Interviewer: How does a binder grip a largely helical surface where hydrophobic side chains lie among charged and polar ones? That is the problem posed by our target, an HTH iclR-type domain-containing protein.

Its sequence is: MAEKKYNSSSQERGYRVLLLLAGHEFDGLAPGQLAEALKTNPSNITRDLRVLQEVGLAEPLPTDQRRWRLGPKLIQVATQFQQSLTEIKRRADEVQQRYTRTPS

The starting minibinder, 93 residues long, is: SDEEKFEEIIAKLAIALLNISDPEEKRKEVEPLLEEFAKLVGFESFAEEALEFLEKKGLFSGSLSEKQQRRHPIFLAILEIIFQDEQAKKASS

Predicted starting complex, target first:
């Protein structure tokens, strides 16, 4: 049946938690908000968050420990991608300028 | 190899998200890449969910705010995490 789309529904739910937390670095999300968005119960979400916390991918918000945000390991990886995206754009601009640059 | 495929998908996604200004063309480029990623990691519903995320966060828009631009590397980081987790599962089996 269509209801069995995944090999591991709890692990895939953890990935969905990461997607939902993205963009909430300052305000965070409560487990109830995550549970509602993923159509599951809060105890499943709390379990997912604790697993993510153990590996550095999620953490409680410092100013409100009942809310959660992306953890330092995820932010570290994102910073590496931001540097890579900047370099890709710089190299593309550099190649463009070499073709149009006129010696003076 | 799975690593080479992942690196190619990520590079193409990064370029599409950064360089395509027309929202419909950006979506047309991104959608098949997310489907390839979903097959690569064995998480077939991921492509639809990732597209919904990108759309709701306004990341298909050609004119992105500074806040929205910071979400591209976060999204790519989430894909990296998923890929590494699934590779670790295969290596431990």
């Amino acid at each position: 049946m269509a209801e069995k789309k995944y090999n591991s529904s709890s692990q895939e739910r953890g990935y969905r938690v990461l997607l939902l937390l993205a963009g909430h670095e300052f305000d965070g999300l409560a487990p109830g908000q995550l549970a509602e968005a993923l159509k599951t119960n809060p105890s499943n979400i709390t379990r997912d968050l604790r697993v993510l916390q153990e590996v550095g991918l999620a953490e409680p918000l410092p100013t409100d420990q009942r809310r959660w945000r992306l953890g330092p390991k995820l932010i570290q990886v994102a910073t590496q991608f931001q540097q890579s995206l900047t370099e890709i754009k710089r190299r593309a601009d550099e190649v463009q300028q070499r073709y149009t640059r006129t010696p003076s | 190899s799975d690593e080479e495929k992942f690196e190619e998908i990520i590079a193409k996604l990064a370029i599409a998200l950064l360089n395509i200004s027309d929202p419909e063309e950006k979506r047309k480029e991104v959608e098949p890449l997310l489907e390839e990623f979903a097959k690569l990691v064995g998480f077939e519903s991921f492509a639809e969910e990732a597209l919904e995320f990108l759309e709701k966060k306004g990341l298909f828009s050609g004119s992105l705010s500074e806040k929205q631009q910071r979400r591209h590397p976060i999204f790519l980081a989430i894909l990296e995490i998923i890929f590494q987790d699934e590779q670790a599962k295969k290596a431990s089996s």

Designer: It has to cover the greasy patches while leaving polar groups access to water or a partner. All structures and effects here come from comparing computed models, and none is measured.

Interviewer: What does changing the binder's Leu18 to Met, Phe46 to Val and Pro73 to Gly do to binding?

Designer: It greatly weakens predicted binding. Originally, Leu18 meets target Leu85, Phe46 meets target Leu19, and Pro73 sits against target Ala78, Phe81, Gln82 and Leu85. The mutant has no reliable placement, and I can't single out a cause.

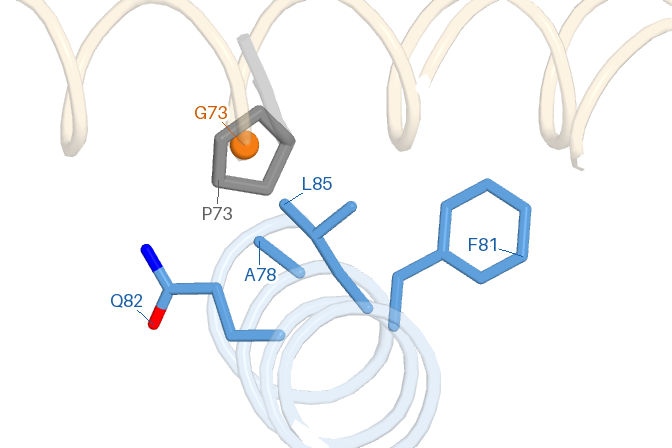
Pro73 to Gly, with the old side chain gray, the new one orange, and target Ala78, Phe81, Gln82 and Leu85 blue. The close-ups each come from a single predicted structure, whose polar contacts are dashed; only those that persist from model to model count as bonds in the text.

Interviewer: Are Ile10 to Phe, Phe43 to Tyr and Ile74 to Tyr together likely to strengthen binding?

Designer: No, they are predicted to weaken it greatly. Ile10 originally touches target Phe81, Phe43 covers target Glu12, Tyr15 and Arg16, and Ile74 meets target Ala22. Added bulk may crowd these spots, but no trustworthy complex emerges to show it.

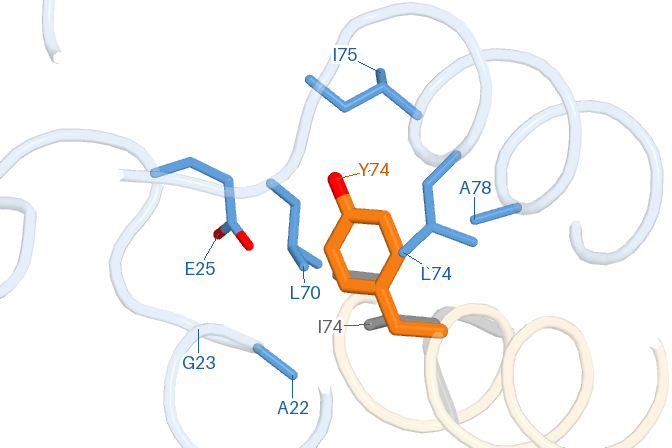
Ile74 to Tyr, near target Ala22, Leu74 and Ala78.

Interviewer: Does Ile81 to Met make this a weaker binder?

Designer: Yes, weaker in the prediction. This helix 4 position keeps target Leu57 and adds target Val77, but binder Phe43 and Asp85 lose their packing against target Arg16 and Tyr15, respectively. A compact, branched side chain may fit better than flexible methionine.

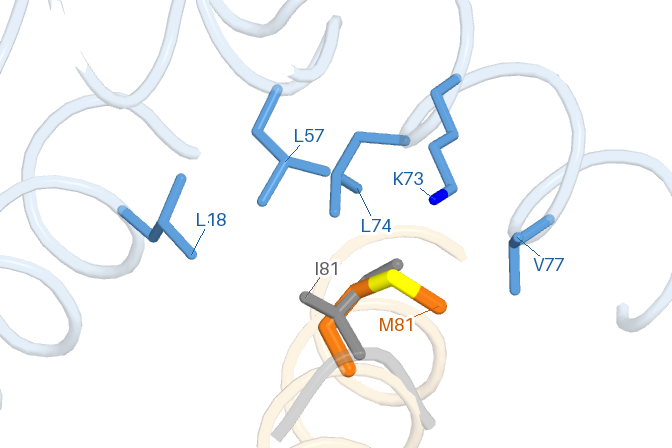
Ile81 to Met, near target Leu57, Leu74 and Val77.

Interviewer: Would ordering Leu18 to Ile, Phe46 to Tyr, Glu49 to Tyr and Pro73 to Arg give me a better binder?

Designer: No, a far worse one is predicted, with no dependable binding geometry. Tyrosine cannot keep Glu49's salt bridge to target Arg16, and arginine brings charge to a mostly hydrophobic patch. Either might hurt, as might the other substitutions.

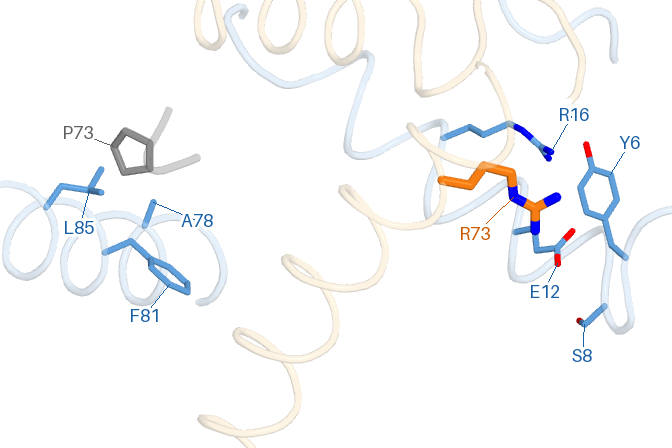
Pro73 to Arg, overlaid on the earlier design's pose, with target residues including Ala78, Phe81 and Leu85.

Interviewer: What does Leu76 to Ile do to binding?

Designer: It weakens modelled binding. From helix 4, leucine spans target Phe81 and Leu85, whereas isoleucine reaches only Phe81. Binder Pro73 and Glu80 also lose some packing. Branching nearer the backbone probably costs useful reach.

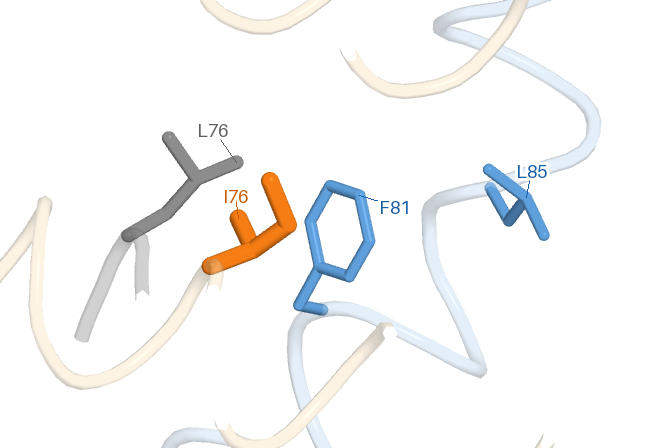
Leu76 to Ile, beside target Phe81 and Leu85.

Interviewer: Is Asp85 to Gly likely to strengthen binding?

Designer: Yes, the prediction favors it, and it becomes the running best. Aspartate in helix 4 rests against target Tyr15, while glycine only grazes that ring and target Gln11. Binder Ala77 also gains target Phe81. Removing a charge from beside the ring may reduce the cost of shedding water.

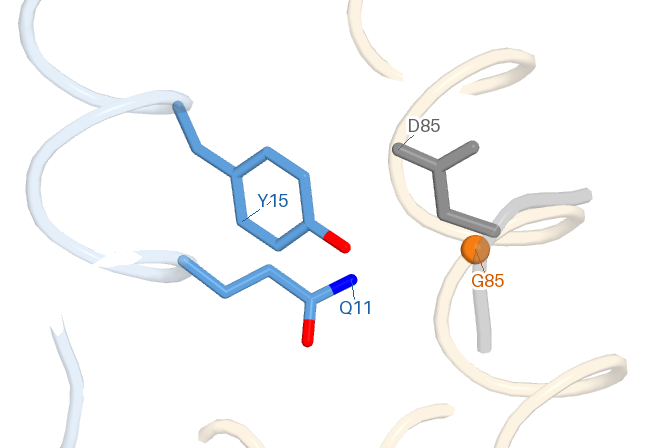
Asp85 to Gly, beside target Gln11 and Tyr15.

Interviewer: Does Pro73 to Ala make this a weaker binder?

Designer: No, a stronger one is predicted, so it carries forward. Alanine keeps target Ala78, Phe81 and Gln82 but gives up Leu85. Binder Leu18 gains target Ile88 and binder Arg70 gains target Gln82, while binder Arg71 leaves target Gly23. Alanine may suit helix 4 better while staying small.

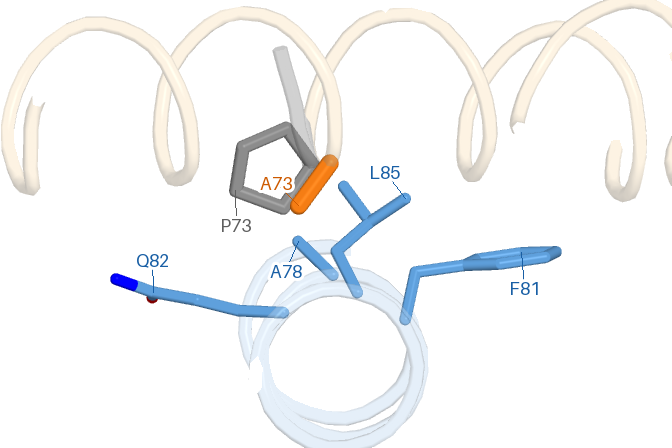
Pro73 to Ala, with target Ala78, Phe81, Gln82 and Leu85.

Interviewer: Would ordering Ile74 to Ser give me a better binder than I have now?

Designer: No, I'd expect a far worse one. Isoleucine nestles against target Ala22 and Ala78, which small, polar serine hardly reaches, probably leaving a hydrophobic hollow unfilled. Binder Lys57 also loses its hydrogen bond to target Ala22's backbone.

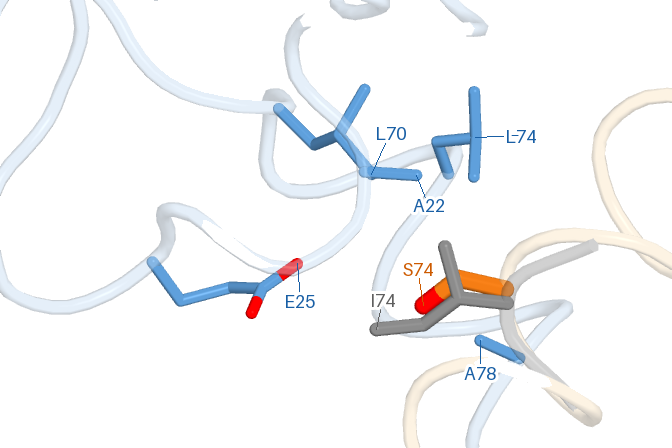
Ile74 to Ser, near target Ala22, Leu74 and Ala78.

Interviewer: What do Arg71 to Met, Ile81 to Val and Lys89 to Glu do to binding?

Designer: They strengthen predicted binding, and all join the running best. Met71 settles against target Ala22, where arginine had no lasting partner. Val81 retains target Leu57 and Leu74, while Glu89 forfeits lysine's hydrogen bond to target Gln11. The new nonpolar contact may help, but no substitution is isolated.

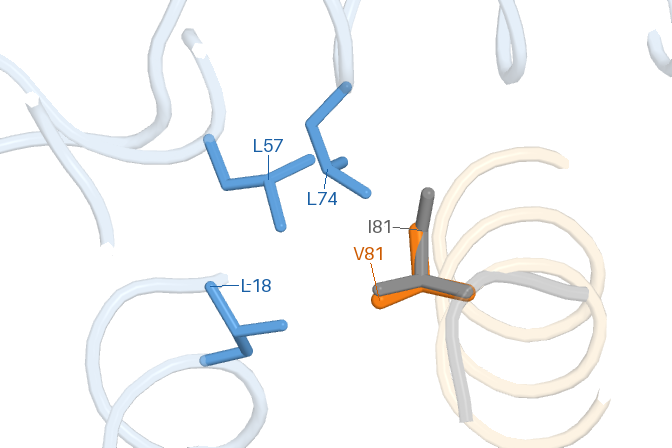
Ile81 to Val, with target Leu18, Leu57 and Leu74.

Interviewer: Are Ala14 to Lys, Arg70 to Asn and Ala73 to Tyr likely to strengthen binding?

Designer: No, they are expected to weaken it. In helix 1, Lys14 gains target Phe81 and a hydrogen bond to target Ser84, and Tyr73 adds target Ala78 and Leu85. However, Asn70 loses arginine's hydrogen bond to target Gln82, and binder His72 and Leu76 leave target Leu85. The larger residues may displace useful packing.

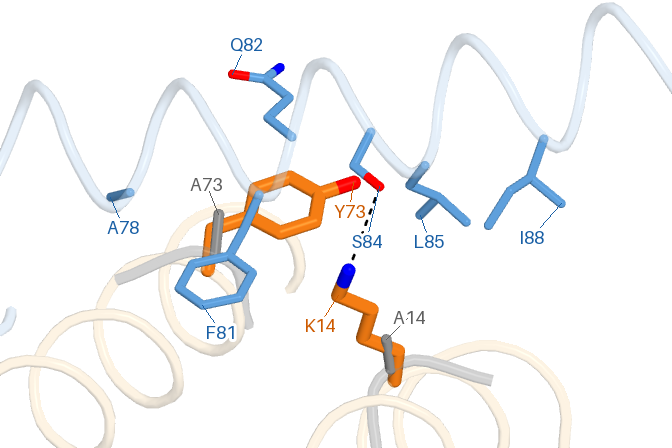
Ala73 to Tyr and Ala14 to Lys, near target Phe81, Gln82, Ser84 and Leu85.

Interviewer: Do Gln69 to Glu, Arg70 to Gln, Leu76 to Gln and Gln87 to Met make this a weaker binder?

Designer: Yes, far weaker by prediction, and the mutant finds no convincing position on the target. Making Leu76 polar where it covered target Phe81 and Leu85 is one plausible cause. Disturbing Arg70's hydrogen bond is another.

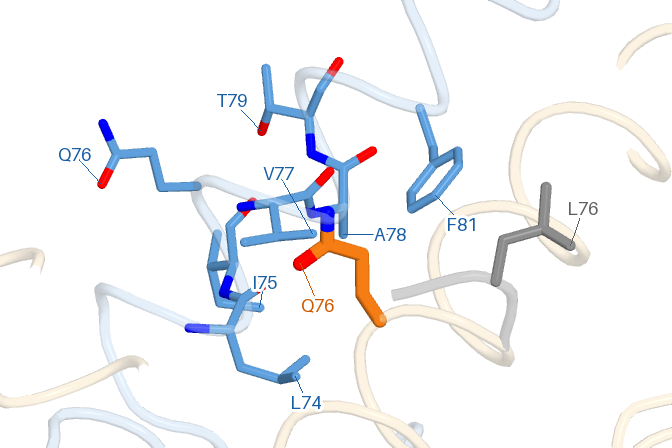
Leu76 to Gln, overlaid on the earlier design's pose, with target residues including Val77, Ala78 and Phe81.

Interviewer: Would ordering Gln69 to Glu alone give me a better binder?

Designer: No, an equivalent one is predicted, so it isn't kept. Glutamine skims target Leu85, while glutamate forms a salt bridge with target Lys89. That attraction may only repay the cost of pulling the charges from water.

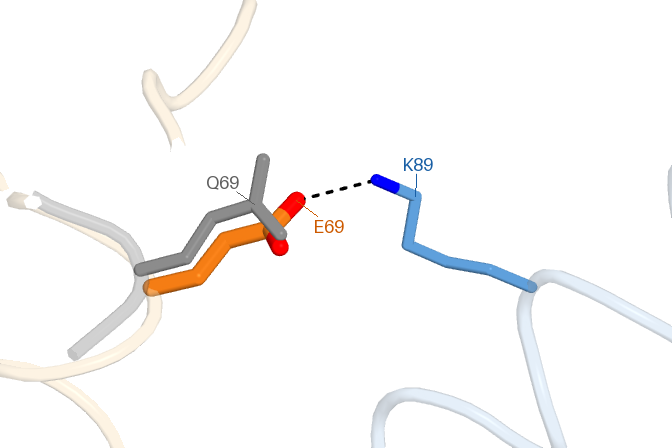
Gln69 to Glu, beside target Lys89.

Interviewer: What does Gly62 to Ser do to binding?

Designer: Nothing notable; computed binding holds steady, and glycine stays. Neither residue in this loop engages the target consistently, though binder Arg70 loses its hydrogen bond to target Gln82.

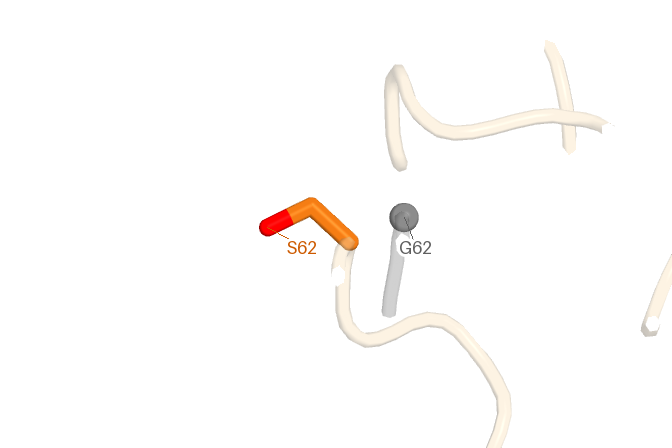
Gly62 to Ser, with no target residue close enough to draw.

Interviewer: Are Arg70 to Leu, His72 to Met and Glu86 to Val likely to strengthen binding?

Designer: No, predicted binding falls sharply. Met72 keeps histidine's contact with target Leu85, but Leu70 and Val86 lose the hydrogen bonds to target Gln82 and Tyr15. The previous mutant tolerates losing the Gln82 bond, so I suspect the Tyr15 bond, although nothing isolates it.

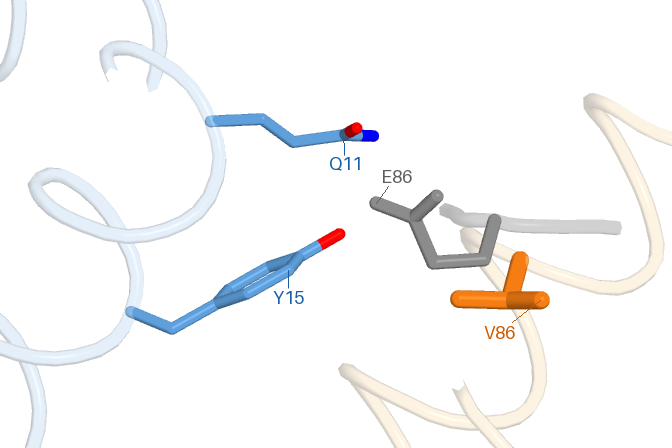
Glu86 to Val, with target Gln11 and Tyr15.

Interviewer: Do Asn19 to Phe, Gln69 to Glu, His72 to Leu and Ser93 to Asn make this a weaker binder?

Designer: No, a stronger one in the model, and all are kept. Where asparagine had no stable contact, Phe19 reaches from helix 1 onto target Ile88, Lys89 and Ala92. Glu69 pairs with target Lys89, Leu72 keeps target Leu85, and Asn93 stays clear. Since Glu69 alone is about neutral, the aromatic packing is a plausible but unproven contributor.

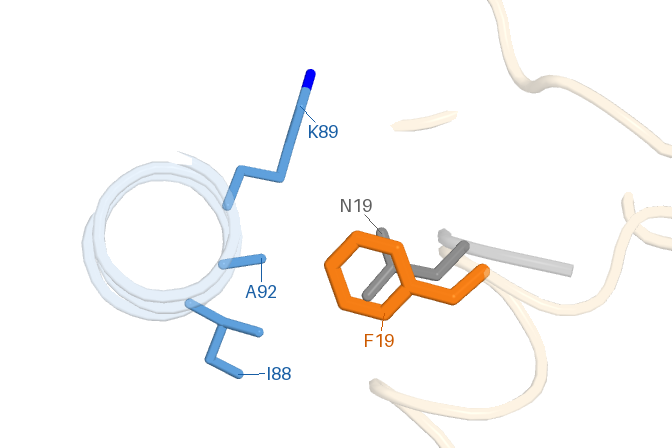
Asn19 to Phe, beside target Ile88, Lys89 and Ala92.

Interviewer: Would ordering Phe46 to Ile give me a better binder?

Designer: No, I'd expect an equivalent one, so phenylalanine stays. Either side chain merely brushes target Leu19 from helix 3, which may explain the indifference.

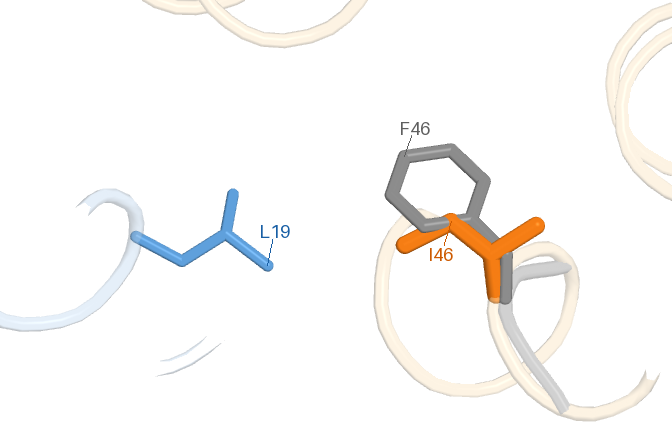
Phe46 to Ile, near target Leu19.

Interviewer: Which design comes out best overall?

Designer: The one combining Asn19 to Phe, Gln69 to Glu, Arg71 to Met, His72 to Leu, Pro73 to Ala, Ile81 to Val, Asp85 to Gly, Lys89 to Glu and Ser93 to Asn. It is predicted to bind far better than the start, through a confidently modelled interface.

Its sequence is: SDEEKFEEIIAKLAIALLFISDPEEKRKEVEPLLEEFAKLVGFESFAEEALEFLEKKGLFSGSLSEKQERMLAIFLAILEVIFQGEQAEKASN

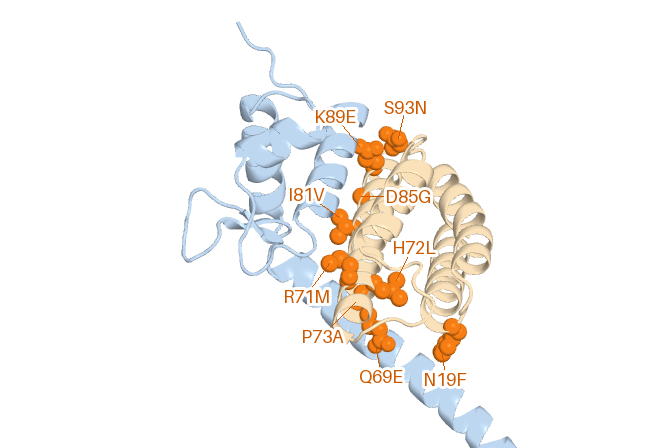
The whole final complex, with the target pale blue, the binder pale orange and side chains that differ from the start as orange spheres.

Interviewer: So what does this target want from a binder?

Designer: The predictions favor a closely fitted nonpolar face on binder helix 4: small alanine at 73, isoleucine at 74, leucine at 76 against target Phe81, and a compact, branched residue at 81 against target Leu57. They prefer glycine to aspartate at binder position 85. Binder Phe19, Met71 and Leu72 add nonpolar coverage, though each is supported only in combination. Around that core, binder Ser45 and Glu49 hold target Arg16, and binder Lys57 bonds to target Ala22's backbone.

They disfavor serine at binder position 74, isoleucine at 76 and methionine at 81. Less certainly, they warn against bulk at 73, polarity at 76 and removing binder Glu86. Fit appears to matter more than added contacts, since even a new salt bridge can leave predicted binding unchanged.